Target, the division/cell wall cluster transcriptional repressor MraZ from Mycoplasmatota: MNNIYGQFNRNLDDRNRVILPVKIRDLLGTKFYITIGMNGVIELRSEKEFQKLTESLTYESNFDPLVRKLKRFWLGNSQEIELDSQNRFIIPKTYLDKAAIQKEVLLLGVGDIVEIWNPQVYQQYLDSISEEELLEAANAFASRQNAFK

Starting design, a 72-residue minibinder: SAGGMGGLTVEQAYAILEIVFPIIYVNPDFAREFFDADDAAALRELLREHPPVFRFYPRRERDQLRRLLAAR

Predicted structure:
């Protein structure tokens, strides 16, 4: 039972710390990984989910050069995070800058990961998605579930 | 689950695309510089080997990938 769902609004404090919601901490643990993509979305993964992702990319094939490039990019933007005694963690300033986060943060549980967004950027993203795209995403998700069976 | 010296498993193909699509979707100009011709060839092969993986993603993202690959 590793699914994390829901939206949680938080503010950064003076030291760029955010309190992790208890529901998320119970699923992520007190030590987890933070990443930032070029899309500006910060991602949190449990140690287990981080390991699964890295293991999925560990193999030899004609894809190895691409995989090594992607791992270097992605792992170079990943850090291990440990919660303090008040369930807070620091978001690195470089991540905040890429995510355009000043003060307000939105934490989204999206199954096996937690995303952190600027709330206004997230709303703009939602506003850019047509109903047709949402339906197609839902169909693609169902197809992915069948592909793993 | 590992493909050895051969092709990809479905899980590996999804793992690759989970990293690729955020790059392409949000920053197409960066993606064009980041993914060279050899990368594009590899991505074309991934899609050829795993057509259902391609359908996992929304049309906008699929079209962005097609445009990136067509430019290479």
């Amino acid at each position: 039972m590793n699914n994390i769902y829901g939206q949680f609004n938080r503010n950064l404090d003076d030291r760029n710390r955010v309190i992790l919601p208890v529901k998320i901490r119970d699923l992520l643990g007190t030590k987890f990984y933070i990443t930032i993509g070029m899309n500006g979305v910060i991602e949190l993964r449990s140690e287990k989910e981080f390991q699964k992702l890295t293991e999925s990319l560990t193999y030899e094939s004609n894809f190895d050069p691409l995989v090594r490039k992607l791992k270097r990019f992605w792992l170079g933007n990943s850090q291990e995070i440990e919660l303090d005694s008040q369930n807070r963690f620091i978001i690195p300033k470089t991540y905040l800058d890429k995510a355009a986060i000043q003060k307000e943060v939105l934490l989204l549980g999206v199954g096996d990961i937690v995303e952190i967004w600027n709330p206004q950027v997230y709303q703009q993203y939602l506003d850019s998605i047509s109903e047709e795209e949402l339906l197609e995403a839902a169909n693609a998700f169902a197809s992915r579930q069948n592909a793993f069976k | 689950s590992a493909g050895g010296m051969g092709g990809l498993t479905v899980e590996q193909a999804y793992a690759i695309l989970e990293i690729v699509f955020p790059i392409i979707y949000v920053n197409p100009d960066f993606a064009r510089e980041f993914f060279d011709a050899d990368d594009a060839a590899a991505l074309r092969e991934l899609l050829r080997e795993h057509p259902p993986v391609f359908r996992f993603y929304p049309r906008r993202e699929r079209d962005q990938l097609r445009r990136l690959l067509a430019a290479r």

The site centers on a hydrophobic, helical patch of MraZ that includes Leu57, Leu66, Val67, Leu70, Phe73 and Trp74. Nearby target strands carry Gly37, Met38, Glu43 and Arg45, and a helical stretch toward the C-terminus offers Glu132, Glu133, Glu136, Arg144 and Phe148. The binder lays helix 1 across the patch, adds contacts from helices 2 and 3, and meets the acidic stretch with arginines from helix 5.

All the complexes here are computed models, and the binding outcomes are predictions drawn from them, with nothing measured. Each variant is built on and compared with the current lead, which at first is the starting design.

The first variant combines Pro22 to Lys with Phe56 to Ser, and the predicted verdict is improved binding. Pro22, in helix 1, only grazes target Asn39. Lysine reaches target Ile36, Gly37 and Trp74 and forms a salt bridge with Glu43, though it also approaches the positive Arg45. In helix 4, Phe56 rests against target Arg144, while serine just brushes Ala140. Binder Glu18 also loses its salt bridge to target Arg144. The new lysine charge pair is a plausible source of the gain, but this variant cannot separate the two changes. Both go into the current lead.

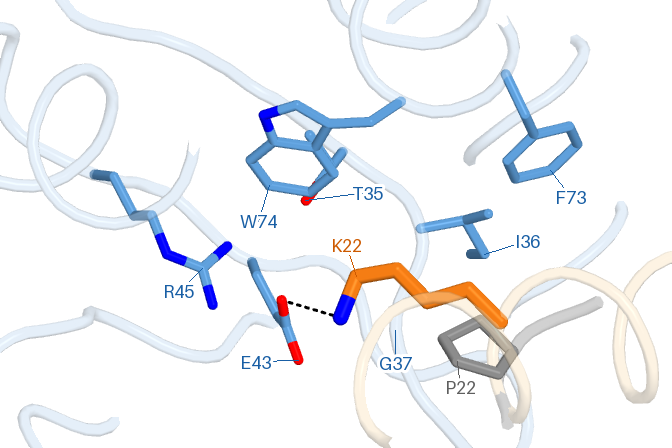
Pro22 to Lys, with the old binder overlaid on the new pose, the old side chain gray, the new one orange, and target residues including Glu43, Arg45 and Trp74 blue. Here and below, any dashes link polar atoms that lie close in one sampled model; the text follows the consensus of the predictions, so the two can differ.

Changing Glu61 to Tyr should make binding no different. This helix 5 residue hydrogen bonds to target Asn39 either way, and the ring adds contact with target Met38. That extra surface seems to be worth little, so Glu61 stays.

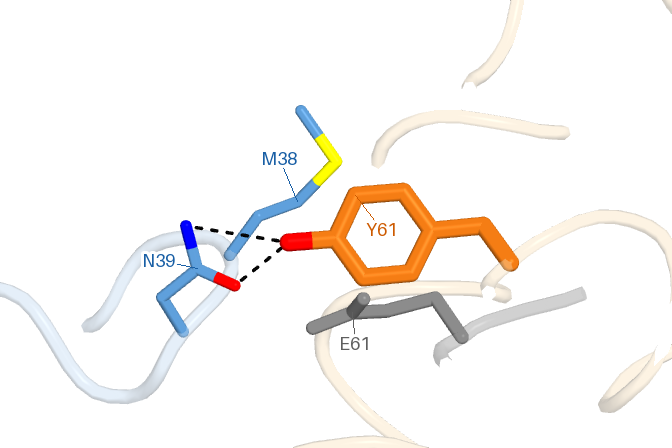
Glu61 to Tyr beside target Met38 and Asn39.

For this binder, Gly4 to Ser is predicted to be binding-neutral. The glycine, in the N-terminal loop, has no lasting contact with MraZ, and serine only skims target Glu60, probably too lightly to matter. The change is not kept.

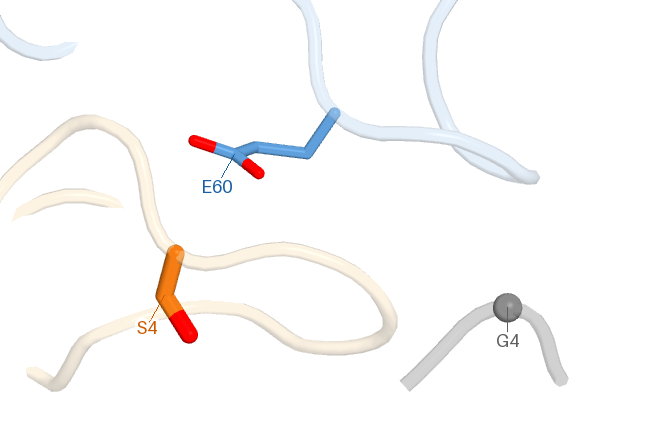
Gly4 to Ser near target Glu60, with the old binder overlaid on the new pose.

Here is the call for Val10 to Thr together with Glu18 to Asp: predicted binding is down. Both sit in helix 1. Position 10 hardly reaches target Ala147 before or after, while position 18 trades its proximity to the like-charged target Glu43 for a salt bridge with Arg144. That looks favorable, so the contacts don't explain the loss. Aspartate is a poorer helix former than glutamate, which may contribute, but either change could be responsible. Both are dropped.

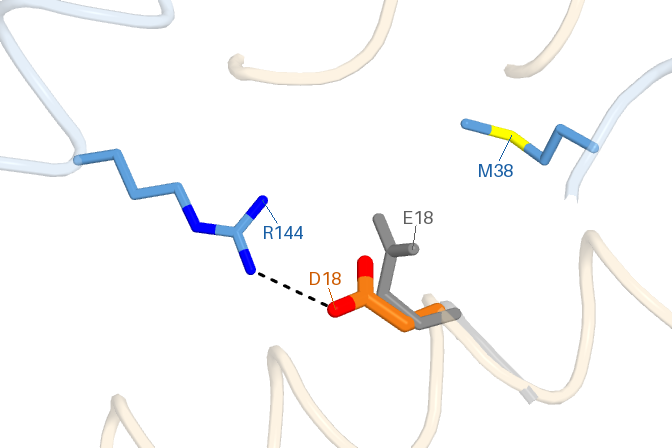
Glu18 to Asp with target Met38 and Arg144.

Incorporating Gly3 to Thr is not expected to alter affinity. Neither residue at this loop position holds a contact with the target. Binder Glu18 regains its salt bridge to target Arg144 without evident benefit, which suggests that pair counts for little. Gly3 stays.

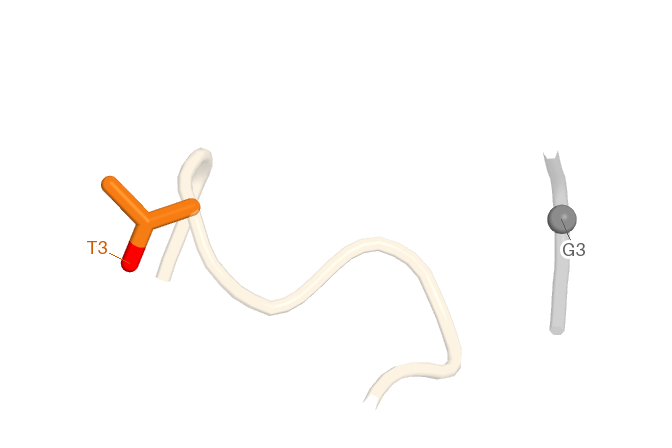
Gly3 to Thr, with the old binder overlaid on the new pose and no target residue near enough to draw.

The computed verdict on Lys22 to Tyr is reduced binding. Tyrosine still lies against target Ile36 and Gly37 and touches Phe73 in place of Trp74, but it cannot form the salt bridge with Glu43. Removing the positive charge near target Arg45 apparently does not make up for that. The likely lesson is that charge pairing matters more here than aromatic bulk, and the current lead keeps its lysine.

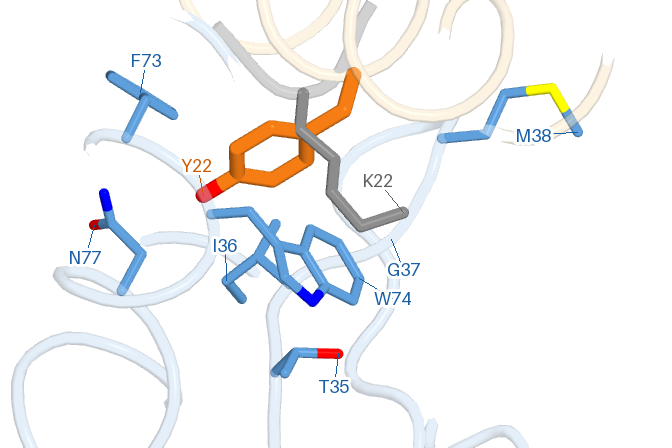
Lys22 to Tyr among target Ile36, Gly37, Phe73 and Trp74.

Adding both Gly3 to Leu and Gly4 to Glu to the binder should leave binding about the same. Neither the hydrophobic side chain nor the acidic one finds a steady partner on MraZ, consistent with a loose tail outside the interface. Both glycines remain.

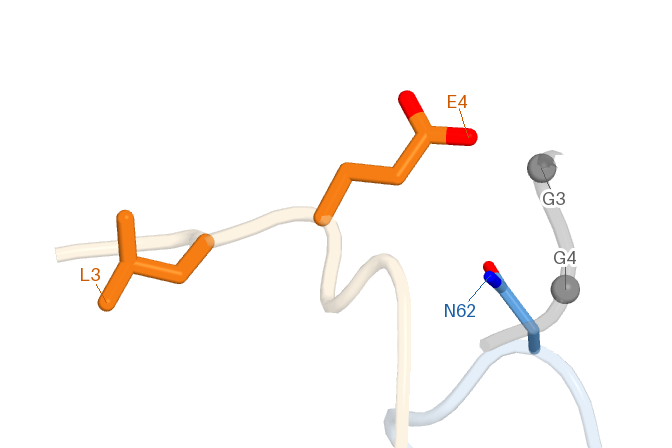
Gly3 to Leu and Gly4 to Glu near target Asn62, with the old binder overlaid on the new pose.

In the model, Ala42 to Ser is binding-neutral. This helix 3 position shifts its contact from target Phe63 to Leu66. Binder Leu8 also comes off target Phe63, and binder Ile19 off target Leu57. The interface appears to absorb this rearrangement without profiting from it, so Ala42 stays.

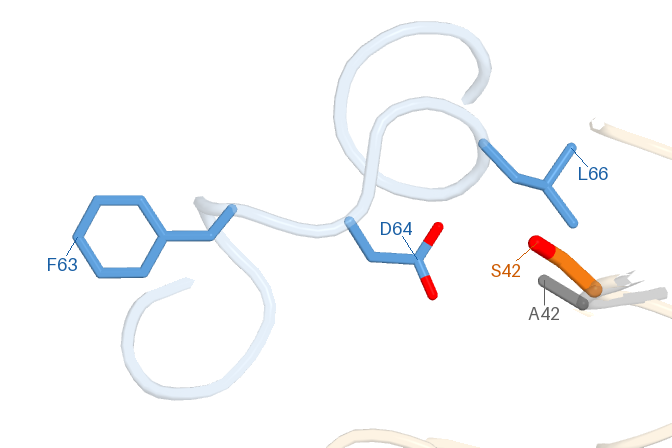
Ala42 to Ser with target Phe63, Asp64 and Leu66.

For Ile23 to Val, the call is that predicted binding is up. Both side chains sit against target Phe73 from helix 1, and the new contact appears elsewhere, between binder Phe34 and target Leu70. Valine keeps the branched, hydrophobic character with one carbon fewer, which may let the neighboring groups settle closer onto the patch. Val23 joins the current lead.

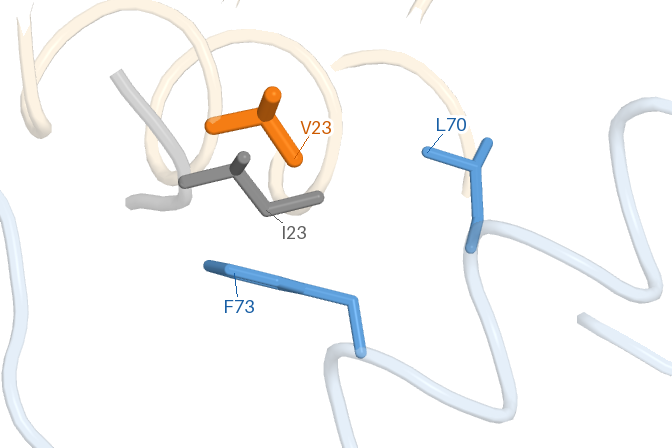
Ile23 to Val beside target Leu70 and Phe73.

Incorporating Glu61 to Asp is predicted to leave affinity unaltered. In the current lead, Glu61 leans on target Met38, and aspartate preserves both that contact and the negative charge. The shorter reach seems unimportant, and the change is not carried forward.

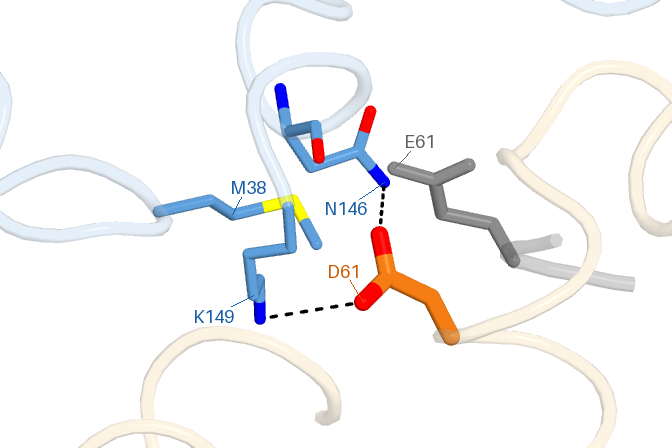
Glu61 to Asp with target Met38, Asn146 and Lys149.

The modeled verdict on Tyr25 to Ser is improved binding. From helix 1, the tyrosine covers target Met38, Asn39 and Gly40 and hydrogen bonds to the backbone of the latter two. Serine keeps only the Met38 contact, so the contacts alone don't account for the gain. One possibility is that fitting a large ring against this target loop costs more than its interactions return. Ser25 becomes part of the current lead.

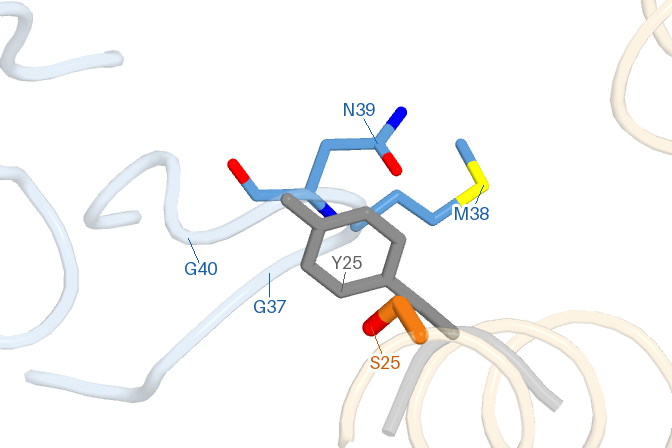
Tyr25 to Ser alongside target Gly37, Met38, Asn39 and Gly40.

Changing Ile19 to Val should make no real difference to binding. Isoleucine reaches from helix 1 to target Leu57, Leu70, Phe73 and Trp74, whereas valine retains only Leu70 and Trp74. Those may be the contacts that matter most at this position. With nothing gained, Ile19 stays.

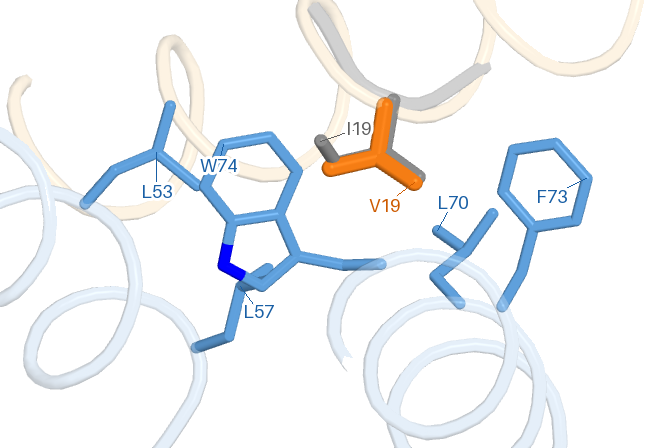
Ile19 to Val among target Leu57, Leu70, Phe73 and Trp74.

For this binder, Pro58 to Met is predicted to hinder binding severely. Pro58 lies in the loop before helix 5 and has no stable target contact in the current lead. The variant cannot be placed reliably on MraZ, so there are no new contacts to interpret. Proline restricts the backbone and may help position the arginine-bearing helix that follows, though that is only an inference. The proline is retained.

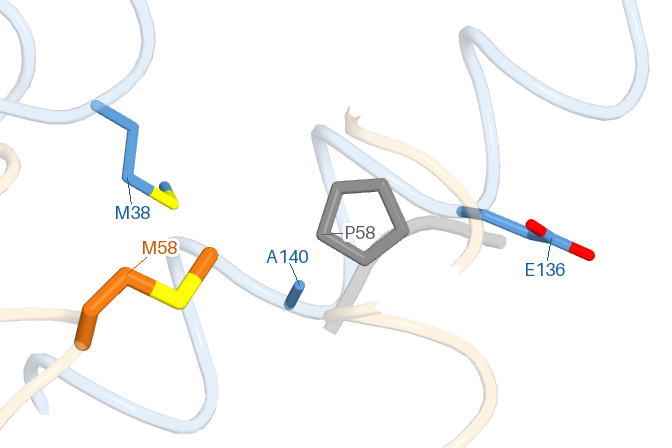
Pro58 to Met, with the variant overlaid on the earlier design's pose near target Met38, Glu136 and Ala140.

The call for Glu61 to Asn is that computed binding is flat. The neutral amide exchanges contact with target Met38 for a hydrogen bond to Asn39. Since tyrosine, aspartate and asparagine all fare about as well as glutamate, neither charge nor size seems decisive here. Glu61 stays.

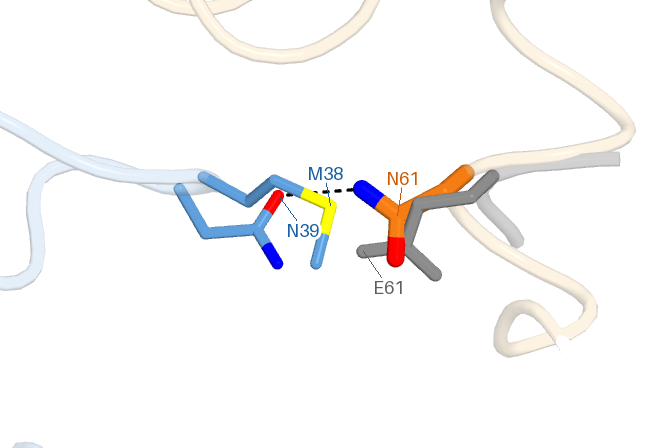
Glu61 to Asn next to target Met38 and Asn39.

Incorporating Val20 to Ile is expected to reduce affinity. Either residue meets target Leu70 from helix 1, but with isoleucine present, binder Phe35 loses its own contact with that leucine. The extra carbon may crowd a spot that is already well filled, and a new hydrogen bond from binder Glu11 to target Ser56 does not appear to compensate. Val20 is kept.

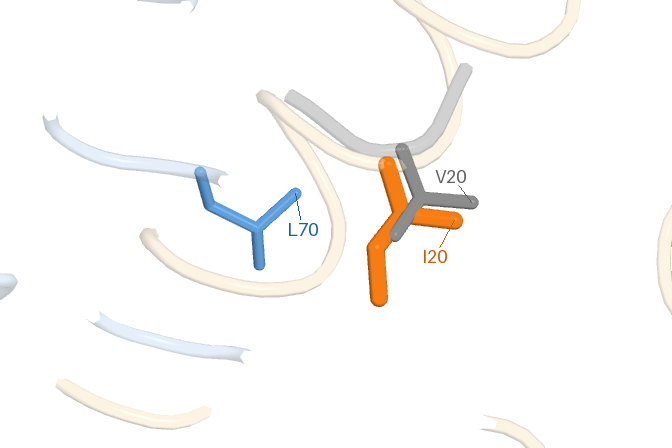
Val20 to Ile against target Leu70.

On Ala15 to Val, the predicted verdict is reduced binding. Alanine fits against target Ser56 and Leu57. Valine keeps both and adds Phe148, yet its neighbor in helix 1, Ile16, comes away from target Leu70. The branched side chain may wedge the helix off the patch, and it is also less suited to a helix than alanine. The current lead keeps Ala15.

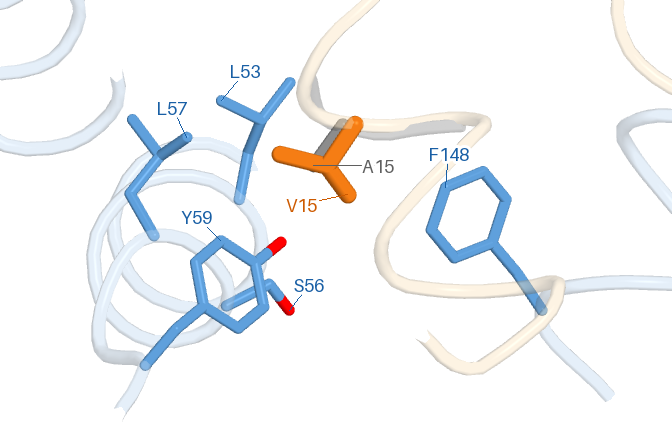
Ala15 to Val with target Ser56, Leu57 and Phe148.

Changing Gln12 to Val should make binding weaker. This helix 1 glutamine only brushes target Ser56. Valine makes similarly faint contact with Ser56, Thr58 and Glu60, while binder Glu11 gains a hydrogen bond to target Ser56. The contacts offer no clear cause, although a hydrophobic, weaker helix former may be a poor match for this polar edge. Gln12 remains.

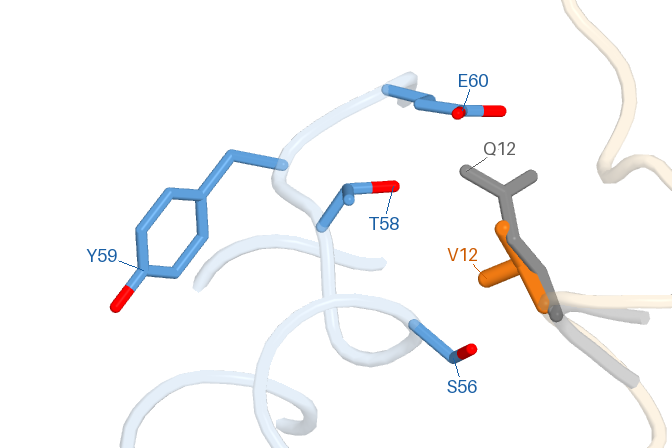
Gln12 to Val near target Ser56, Thr58, Tyr59 and Glu60.

In the model, Phe34 to Leu hinders binding badly. From helix 2, the phenylalanine ring spans target Lys69, Leu70 and Phe73. Leucine still lies against Lys69 and keeps the backbone hydrogen bond to it, but loses both Leu70 and Phe73. A new salt bridge from binder Asp36 to target Lys69 does not rescue the variant. This position seems to need the reach and flat face of a ring, so Phe34 stays.

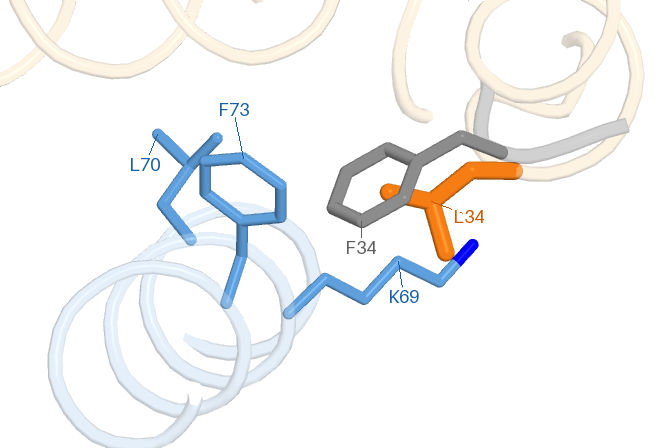
Phe34 to Leu beside target Lys69, Leu70 and Phe73.

Here is the call for Lys22 to Glu: predicted binding is sharply down. Contact with target Gly37 and Trp74 survives, but the salt bridge with Glu43 gives way to two negative charges close together. Binder Ala15 also loses touch with target Ser56. Neutral tyrosine brings a plain loss here and glutamate a large one, which suggests that target Glu43 sets the charge preference despite the nearby Arg45. Lys22 is kept.

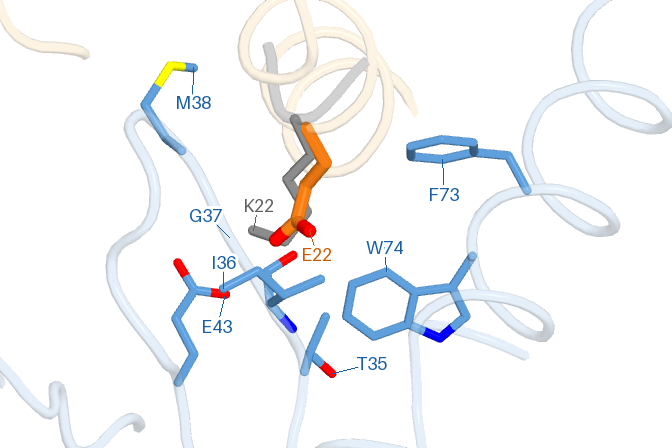
Lys22 to Glu among target Gly37, Glu43 and Trp74.

The best design overall carries Pro22 to Lys, Ile23 to Val, Tyr25 to Ser and Phe56 to Ser. It is predicted to bind far better than the starting design, and its interface is modeled with confidence.

Final sequence: SAGGMGGLTVEQAYAILEIVFKVISVNPDFAREFFDADDAAALRELLREHPPVFRSYPRRERDQLRRLLAAR

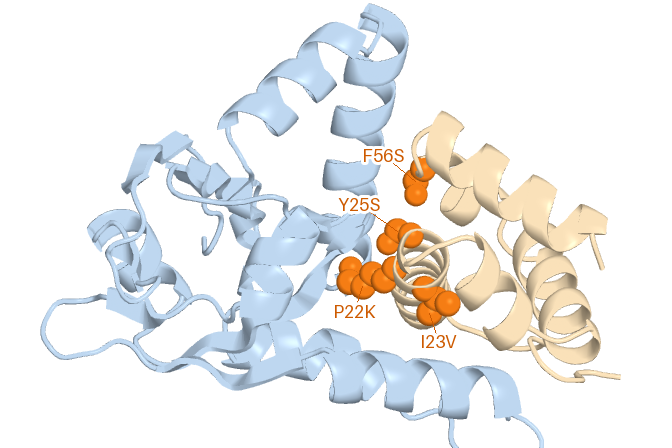
The whole final complex, with MraZ pale blue, the binder pale orange, and side chains that differ from the start shown as orange spheres.

For this target, the predictions favor a closely fitted hydrophobic face over MraZ Leu57, Leu66, Leu70, Phe73 and Trp74. Binder Ala15, Ile16, Ile19, Val20 and Val23 supply much of it, supported by Phe30, Phe34, Phe35 and Leu43. The smaller option does better at positions 15, 20 and 23, position 19 accepts isoleucine or valine, and position 34 strongly prefers its aromatic ring to leucine.

Around that core, the models favor lysine at binder position 22 to pair with target Glu43, serine over tyrosine at 25 beside target Met38, glutamine over valine at 12, and proline at 58. The final model also pairs binder Asp39 with target Lys69, and binder Arg59 and Arg60 with the target's Glu132, Glu133 and Glu136, though no variant tests those pairs directly. The changes tried at binder positions 3, 4, 42 and 61 make little predicted difference. The main things the predictions warn against are extra bulk on the contact face of helix 1, a negative charge facing target Glu43, and giving up binder Phe34 or Pro58.